Designing a minibinder against bacterial aspartate 1-decarboxylase

Target sequence: MLRTLLKAKLRGGRLTGTELHYEGSIAIDRRLMEAADILAGEQVHVLNLSNGSRLITYAIPAPAASGALALRGAAARLGQTGDEVILLTYAQVDDLEARSFRSRVVHLGKHNRLAGKTPKRKA

Starting binder sequence: QSEEELEEEAEAVMDKMYDNDDNFTEKDIAMFRDAFERFEKGSPEEKKIILSFMKSKYDEIMNQ

This is the structural model for those sequences.
């Protein structure tokens, strides 16, 4: 039996743009995709905390270090720049593996940068 | 200069801007994001030109 389990969660992010006349997706800074183990084309759920919407789309990579989280296509109607969002991915996991399966939670700080260690370095 | 090295330099400009965000307006940040997006799509020659612009603009803003 397969179970659908949370694979990755990106939290603390804010939308950096919306582009109605692009192919429908969410563009995600490649550093964030790598940290969350999200592949290009992978299904992504976007929870918008600012307006309460939830949508299902797919990931496309944005330049590493850009801080980009941008809704494109029809999804652009479900948010605006500055909205707080949570991104979720899911995996289909066999029952035997599910018991040891661990989700990955990635925390984003200001400008959608990976939160954690050394936030600012003074030269 | 390889494309990989150009990418690393452009990423470093973005990182420096965010590290010094007190010096940058929201319009400044949007401009850098737009420039970096164009950098990614550009030919090797365009990448060099855009990177030079990004570095120059960073220095200009940091000098006020």

Every structure and outcome described here was predicted by a model, and none was checked by experiment.

Variant 1. Asparagine was put in place of the binder's Asp21, a loop residue that formed a salt bridge with the target's Lys110 and both hydrogen-bonded to and rested against His111. Set against the incumbent (the best design so far, here the starting one), this variant was predicted to be a far weaker binder. It had no reliable binding geometry. Asparagine keeps roughly the shape of aspartate without its charge, which suggested that the pairing with Lys110 mattered.

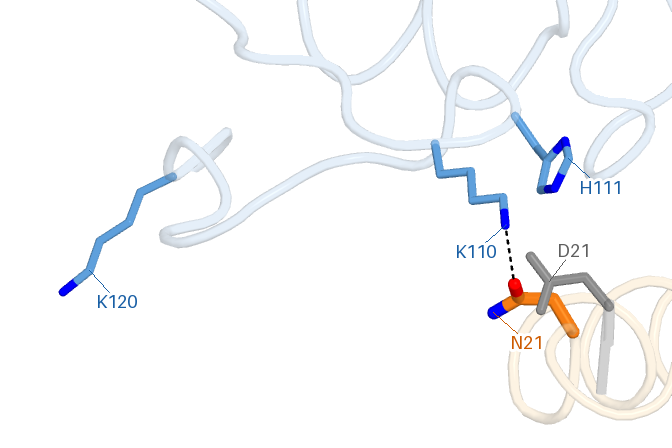
Asparagine in place of Asp21 near the target's Lys110, His111 and Lys120, with the old side chain gray, the new one orange and target residues blue. In every panel, a dashed line is a polar contact in that particular model; a bond that most other predictions lack is treated as absent in the text.

Variant 2. Threonine went in place of the binder's Asp22, a loop residue with no lasting contact with the target. The model marked this as probably a neutral change, and the incumbent stayed. Threonine made no stable contact either, so a negative charge here seemed dispensable.

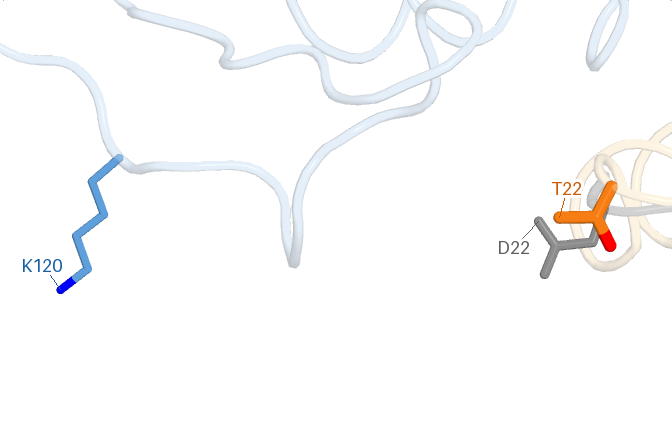
Threonine in place of Asp22, with the target's Lys120.

Variant 3. Alanine was tried in place of Asp15, in the binder's first helix, which formed salt bridges with the target's Arg31 and Arg113. The substitution was predicted to preserve affinity and was not adopted. Alanine only grazed Arg113, and the binder's Glu11 and Met14 lost touch with the target's Ala65. The binder's Glu11 and Asp19 also paired with those arginines, perhaps making Asp15 redundant.

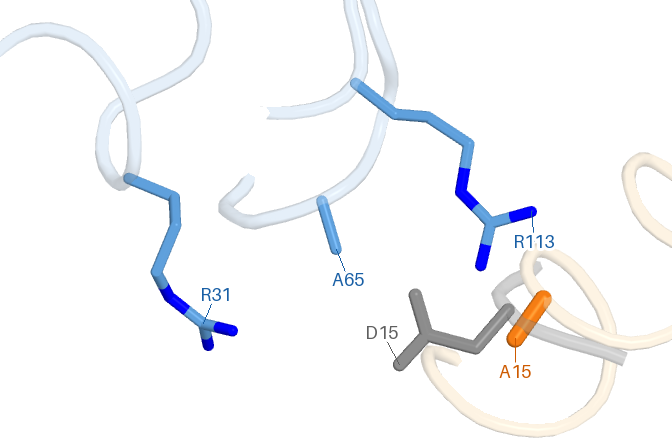
Alanine in place of Asp15, with the target's Arg31, Ala65 and Arg113.

Variant 4. Leucine went in place of the binder's Tyr18, a first-helix residue that lay against the target's Ser66, His111 and Arg113 and hydrogen-bonded to the Ser66 backbone. Predicted affinity was maintained, leaving the incumbent unchanged. Leucine still reached His111 and Arg113, but not Ser66. Elsewhere, the binder's Glu7 gained a salt bridge with the target's Arg30, and the binder's Phe36 left Ser66. Nonpolar packing apparently sufficed without the hydrogen bond.

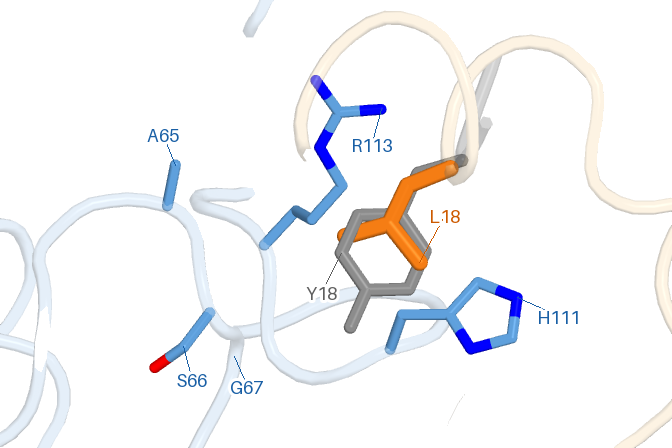
Leucine in place of Tyr18, with the target's Ser66, His111 and Arg113.

Variant 5. Leucine was put in place of Asp21, the binder's loop partner for the target's Lys110 and His111. The model expected binding to fall steeply, and the variant was dropped. No trustworthy complex emerged. A hydrocarbon side chain can form neither a salt bridge nor a hydrogen bond, a likely reason for the loss.

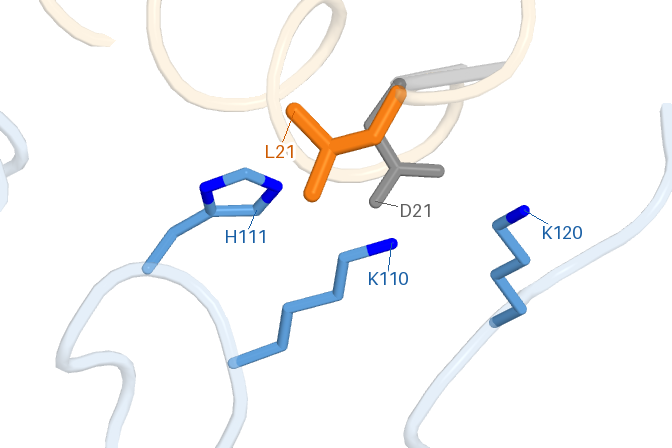
Leucine in place of Asp21, laid onto the earlier design's pose, with the target's Lys110, His111 and Lys120.

Variant 6. Tyrosine was tried in place of Arg33, in the binder's second helix, which leaned on the target's Thr16 and hydrogen-bonded to the Ser66 backbone. Once it was introduced, the predicted interaction weakened greatly, so arginine stayed. The model could not place the variant with confidence. A rigid ring may have been unable to follow the path of arginine's long, flexible chain.

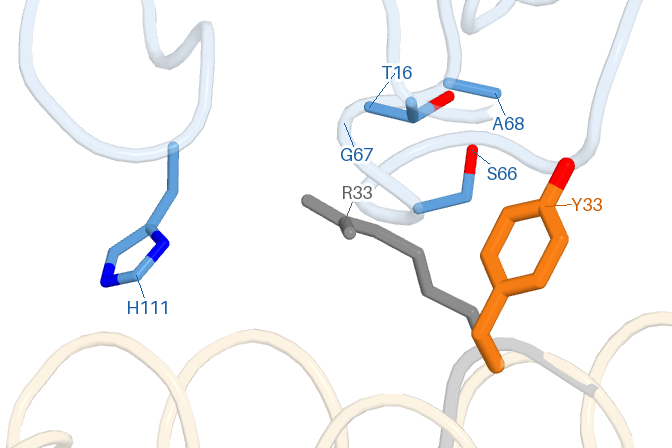
Tyrosine in place of Arg33, with the target's Thr16, Ser66 and Ala68.

Variant 7. Aspartate went in place of the binder's Tyr18, whose ring met the target's Ser66, His111 and Arg113. Against the incumbent, this was predicted to be a much weaker binder, and it was set aside. Its position on the target was uncertain. Although Arg113 might seem to invite an acid, the short, charged aspartate probably could not supply the packing that tyrosine or leucine had.

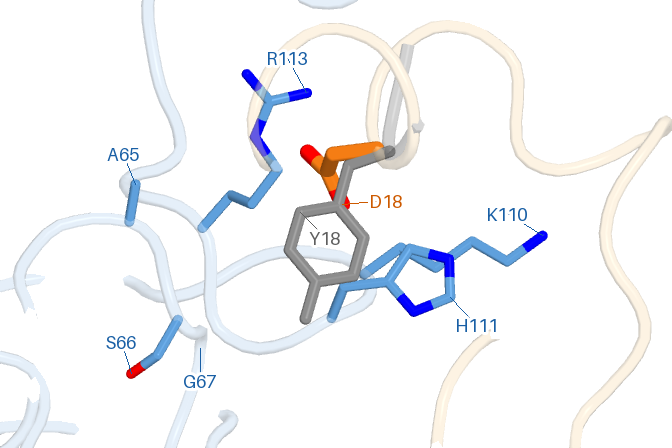
Aspartate in place of Tyr18, laid onto the earlier design's pose, with the target's Ser66, His111 and Arg113.

Variant 8. Isoleucine was put in place of the binder's Asp21, which engaged the target's Lys110 and His111. The prediction pointed to a far worse binder, and aspartate was retained. Again no dependable pose was found. Asparagine, leucine and isoleucine differ in shape and polarity but all lack the negative charge, making its loss the simplest explanation.

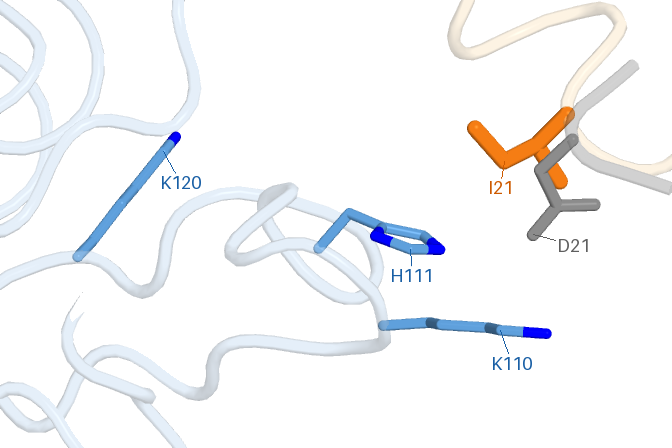
Isoleucine in place of Asp21, with the target's Lys110, His111 and Lys120.

Variant 9. Leucine was tried in place of the binder's Glu40, a second-helix residue resting on the target's Pro63. The substitution was predicted to lower affinity sharply and was discarded. The model settled on no convincing arrangement. Leucine would ordinarily suit a proline neighbor, so that contact did not explain the result, though the lost charge may have mattered near this arginine-rich surface.

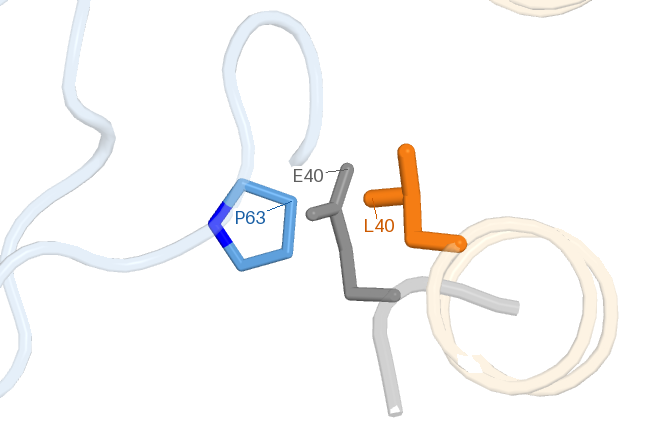
Leucine in place of Glu40, with the target's Pro63.

Variant 10. Phenylalanine went in place of the binder's Tyr18, removing the hydroxyl from a residue that hydrogen-bonded to the target's Ser66 backbone and touched Ser66, His111 and Arg113. Predicted affinity improved, and this variant became the incumbent. The ring still lay against all three residues, without the hydrogen bond. The binder's Glu7 gained a salt bridge with the target's Arg30, and the binder's Phe36 left Ser66, but both shifts had also accompanied leucine without benefit. Plausibly, phenylalanine filled the site better than leucine while avoiding the cost of taking a hydroxyl out of water.

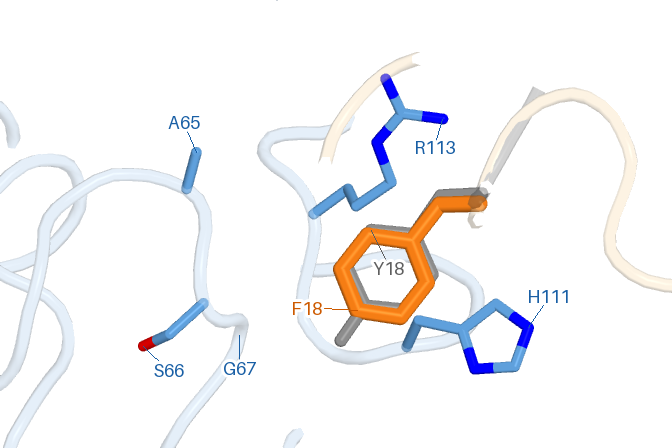
Phenylalanine in place of Tyr18, with the target's Ser66, His111 and Arg113.

Variant 11. With Phe18 carried forward, leucine was put in place of Phe36, in the binder's second helix, which now touched only the target's Pro63. The model expected binding to rise, and the design with both substitutions became the incumbent. Leucine reached both Pro63 and Ser66, while the salt bridge between the binder's Glu7 and the target's Arg30 disappeared. The smaller, more flexible side chain may have fitted this target loop more closely.

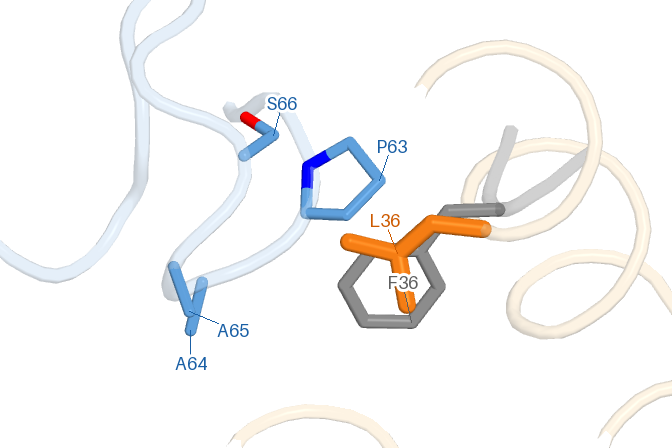
Leucine in place of Phe36, with the target's Pro63, Ala64, Ala65 and Ser66.

Variant 12. Histidine was tried in place of the binder's Arg33, which still contacted the target's Thr16 and the Ser66 backbone. With this substitution, the modelled interaction weakened greatly, and the incumbent stood. Histidine kept the hydrogen bond and sat against Ser66 but missed Thr16. The binder's Glu37 also lost its contact with the target's Pro63 and its salt bridge with Arg72, suggesting that the shorter ring disturbed the seating of the second helix.

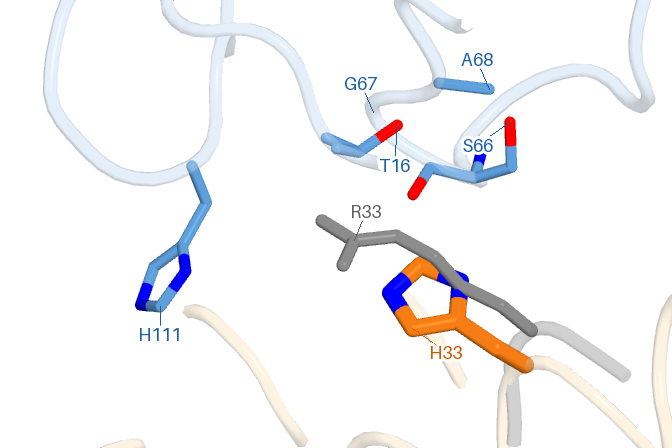
Histidine in place of Arg33, with the target's Thr16, Ser66 and Ala68.

Variant 13. Tyrosine went in place of the binder's Glu8, a first-helix residue without a consistent target contact. Compared with the incumbent, the variant was predicted to be a roughly equivalent binder and was not kept. Tyrosine found no steady partner, so its larger surface apparently went unused.

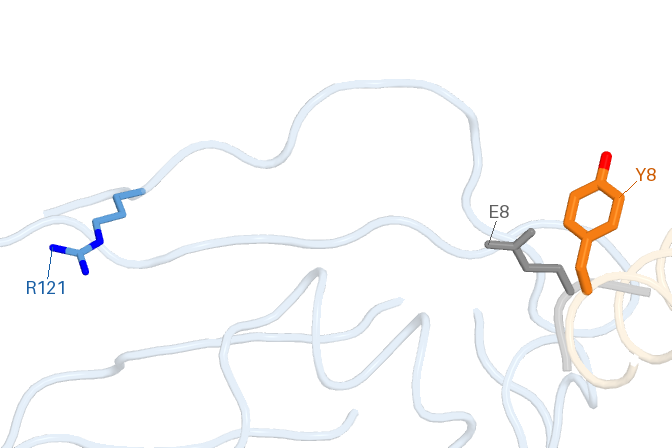
Tyrosine in place of Glu8, with the target's Arg121.

Variant 14. Leucine was put in place of the same Glu8, which had no regular partner on the target. The model judged this probably neutral, and glutamate remained. Leucine also stayed out of sustained contact, implying that this position lay outside the working interface.

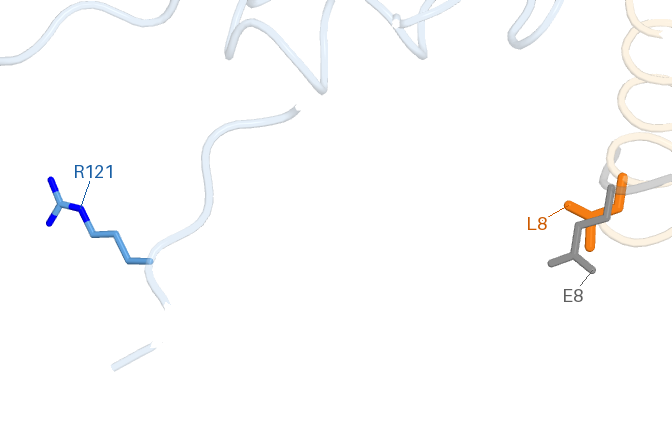
Leucine in place of Glu8, with the target's Arg121.

Variant 15. Glutamine was tried in place of the binder's Arg33, the partner of the target's Thr16 and Ser66. The substitution was predicted to lower affinity and was not adopted. Glutamine preserved the backbone hydrogen bond but not the Thr16 contact. Its flexibility may explain why it cost less than either ring, yet all three replacements suggested a need for arginine's reach, its charge, or both.

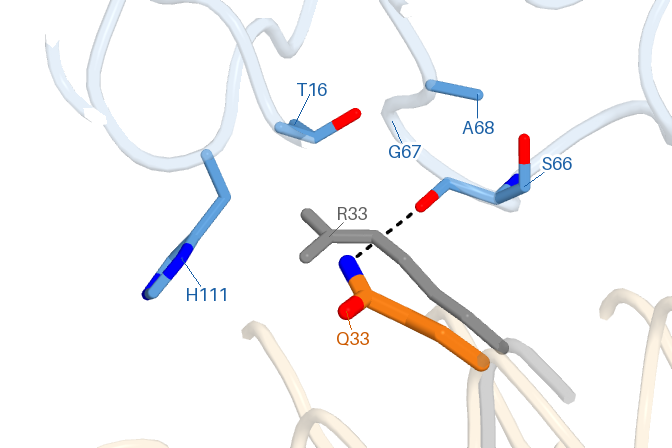
Glutamine in place of Arg33, with the target's Thr16, Ser66 and Ala68.

Variant 16. Lysine went in place of the binder's Phe18, which lay against the target's Ser66, His111 and Arg113. Predicted affinity worsened greatly, so phenylalanine stayed. Lysine touched His111 and Arg113 and hydrogen-bonded to the target's Ala65 backbone, but brought its positive charge close to Arg31. The binder's Asp15 lost its salt bridge with Arg113, while its Arg33 gained contact with the target's Ala68. Repulsion and the missing ring probably outweighed the new contacts.

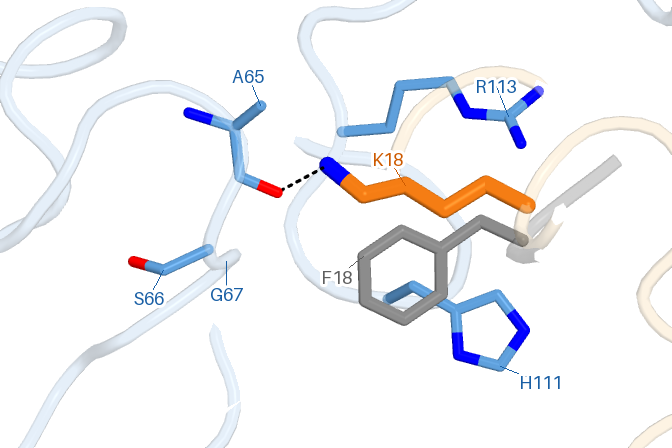
Lysine in place of Phe18, with the target's Ala65, Ser66, His111 and Arg113.

Variant 17. Glutamate was put in place of the binder's Asp15, which bridged the target's Arg31 and Arg113. The model expected binding to hold, and the incumbent was retained. The longer acid paired only with Arg31. As with alanine, giving up part of this charge network seemed to cost little.

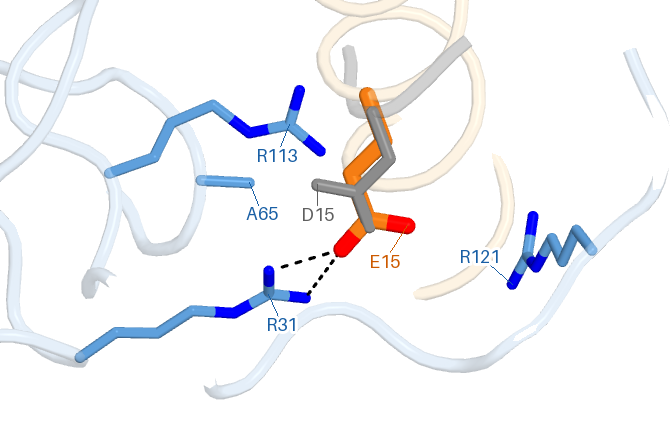
Glutamate in place of Asp15, with the target's Arg31, Ala65 and Arg113.

The best design overall was variant 11, with phenylalanine in place of Tyr18 and leucine in place of Phe36. It had a confidently modelled interface and was predicted to bind far better than the starting design.

Final binder sequence: QSEEELEEEAEAVMDKMFDNDDNFTEKDIAMFRDALERFEKGSPEEKKIILSFMKSKYDEIMNQ

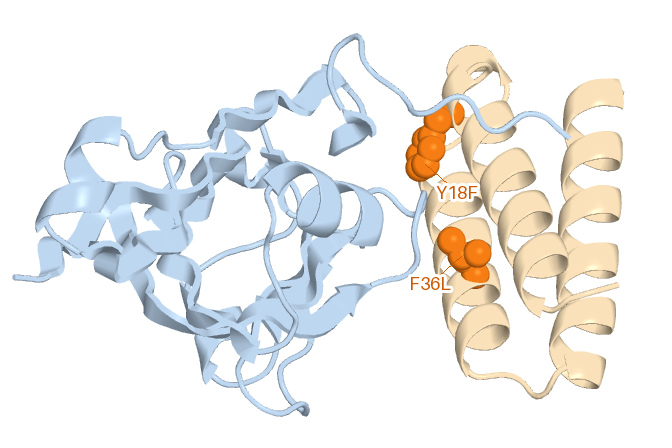
The whole final complex, with the target pale blue, the binder pale orange and the side chains that differ from the start as orange spheres.

Taken together, the predictions favored nonpolar packing around the target's loop from Pro63 to Ser66, flanked by charged residues. Binder position 18 did best with phenylalanine against Ser66, His111 and Arg113, and position 36 with leucine against Pro63 and Ser66. Three original binder residues were preferred to every replacement tried: Asp21 for Lys110 and His111, Arg33 for Thr16 and the Ser66 backbone, and Glu40, which in the final complex touched Pro63 and formed a salt bridge with Arg30. The binder's Glu11, Asp19 and Glu37 paired with the target's Arg31, Arg113 and Arg72 respectively, and its Met14 rested on Ala65, but these four were never varied. Binder positions 8, 15 and 22 tolerated the changes tried without gaining from them. The predictions argued against either charge at position 18, an uncharged residue at 21, a ring or shorter side chain at 33, and leucine in place of the acid at 40.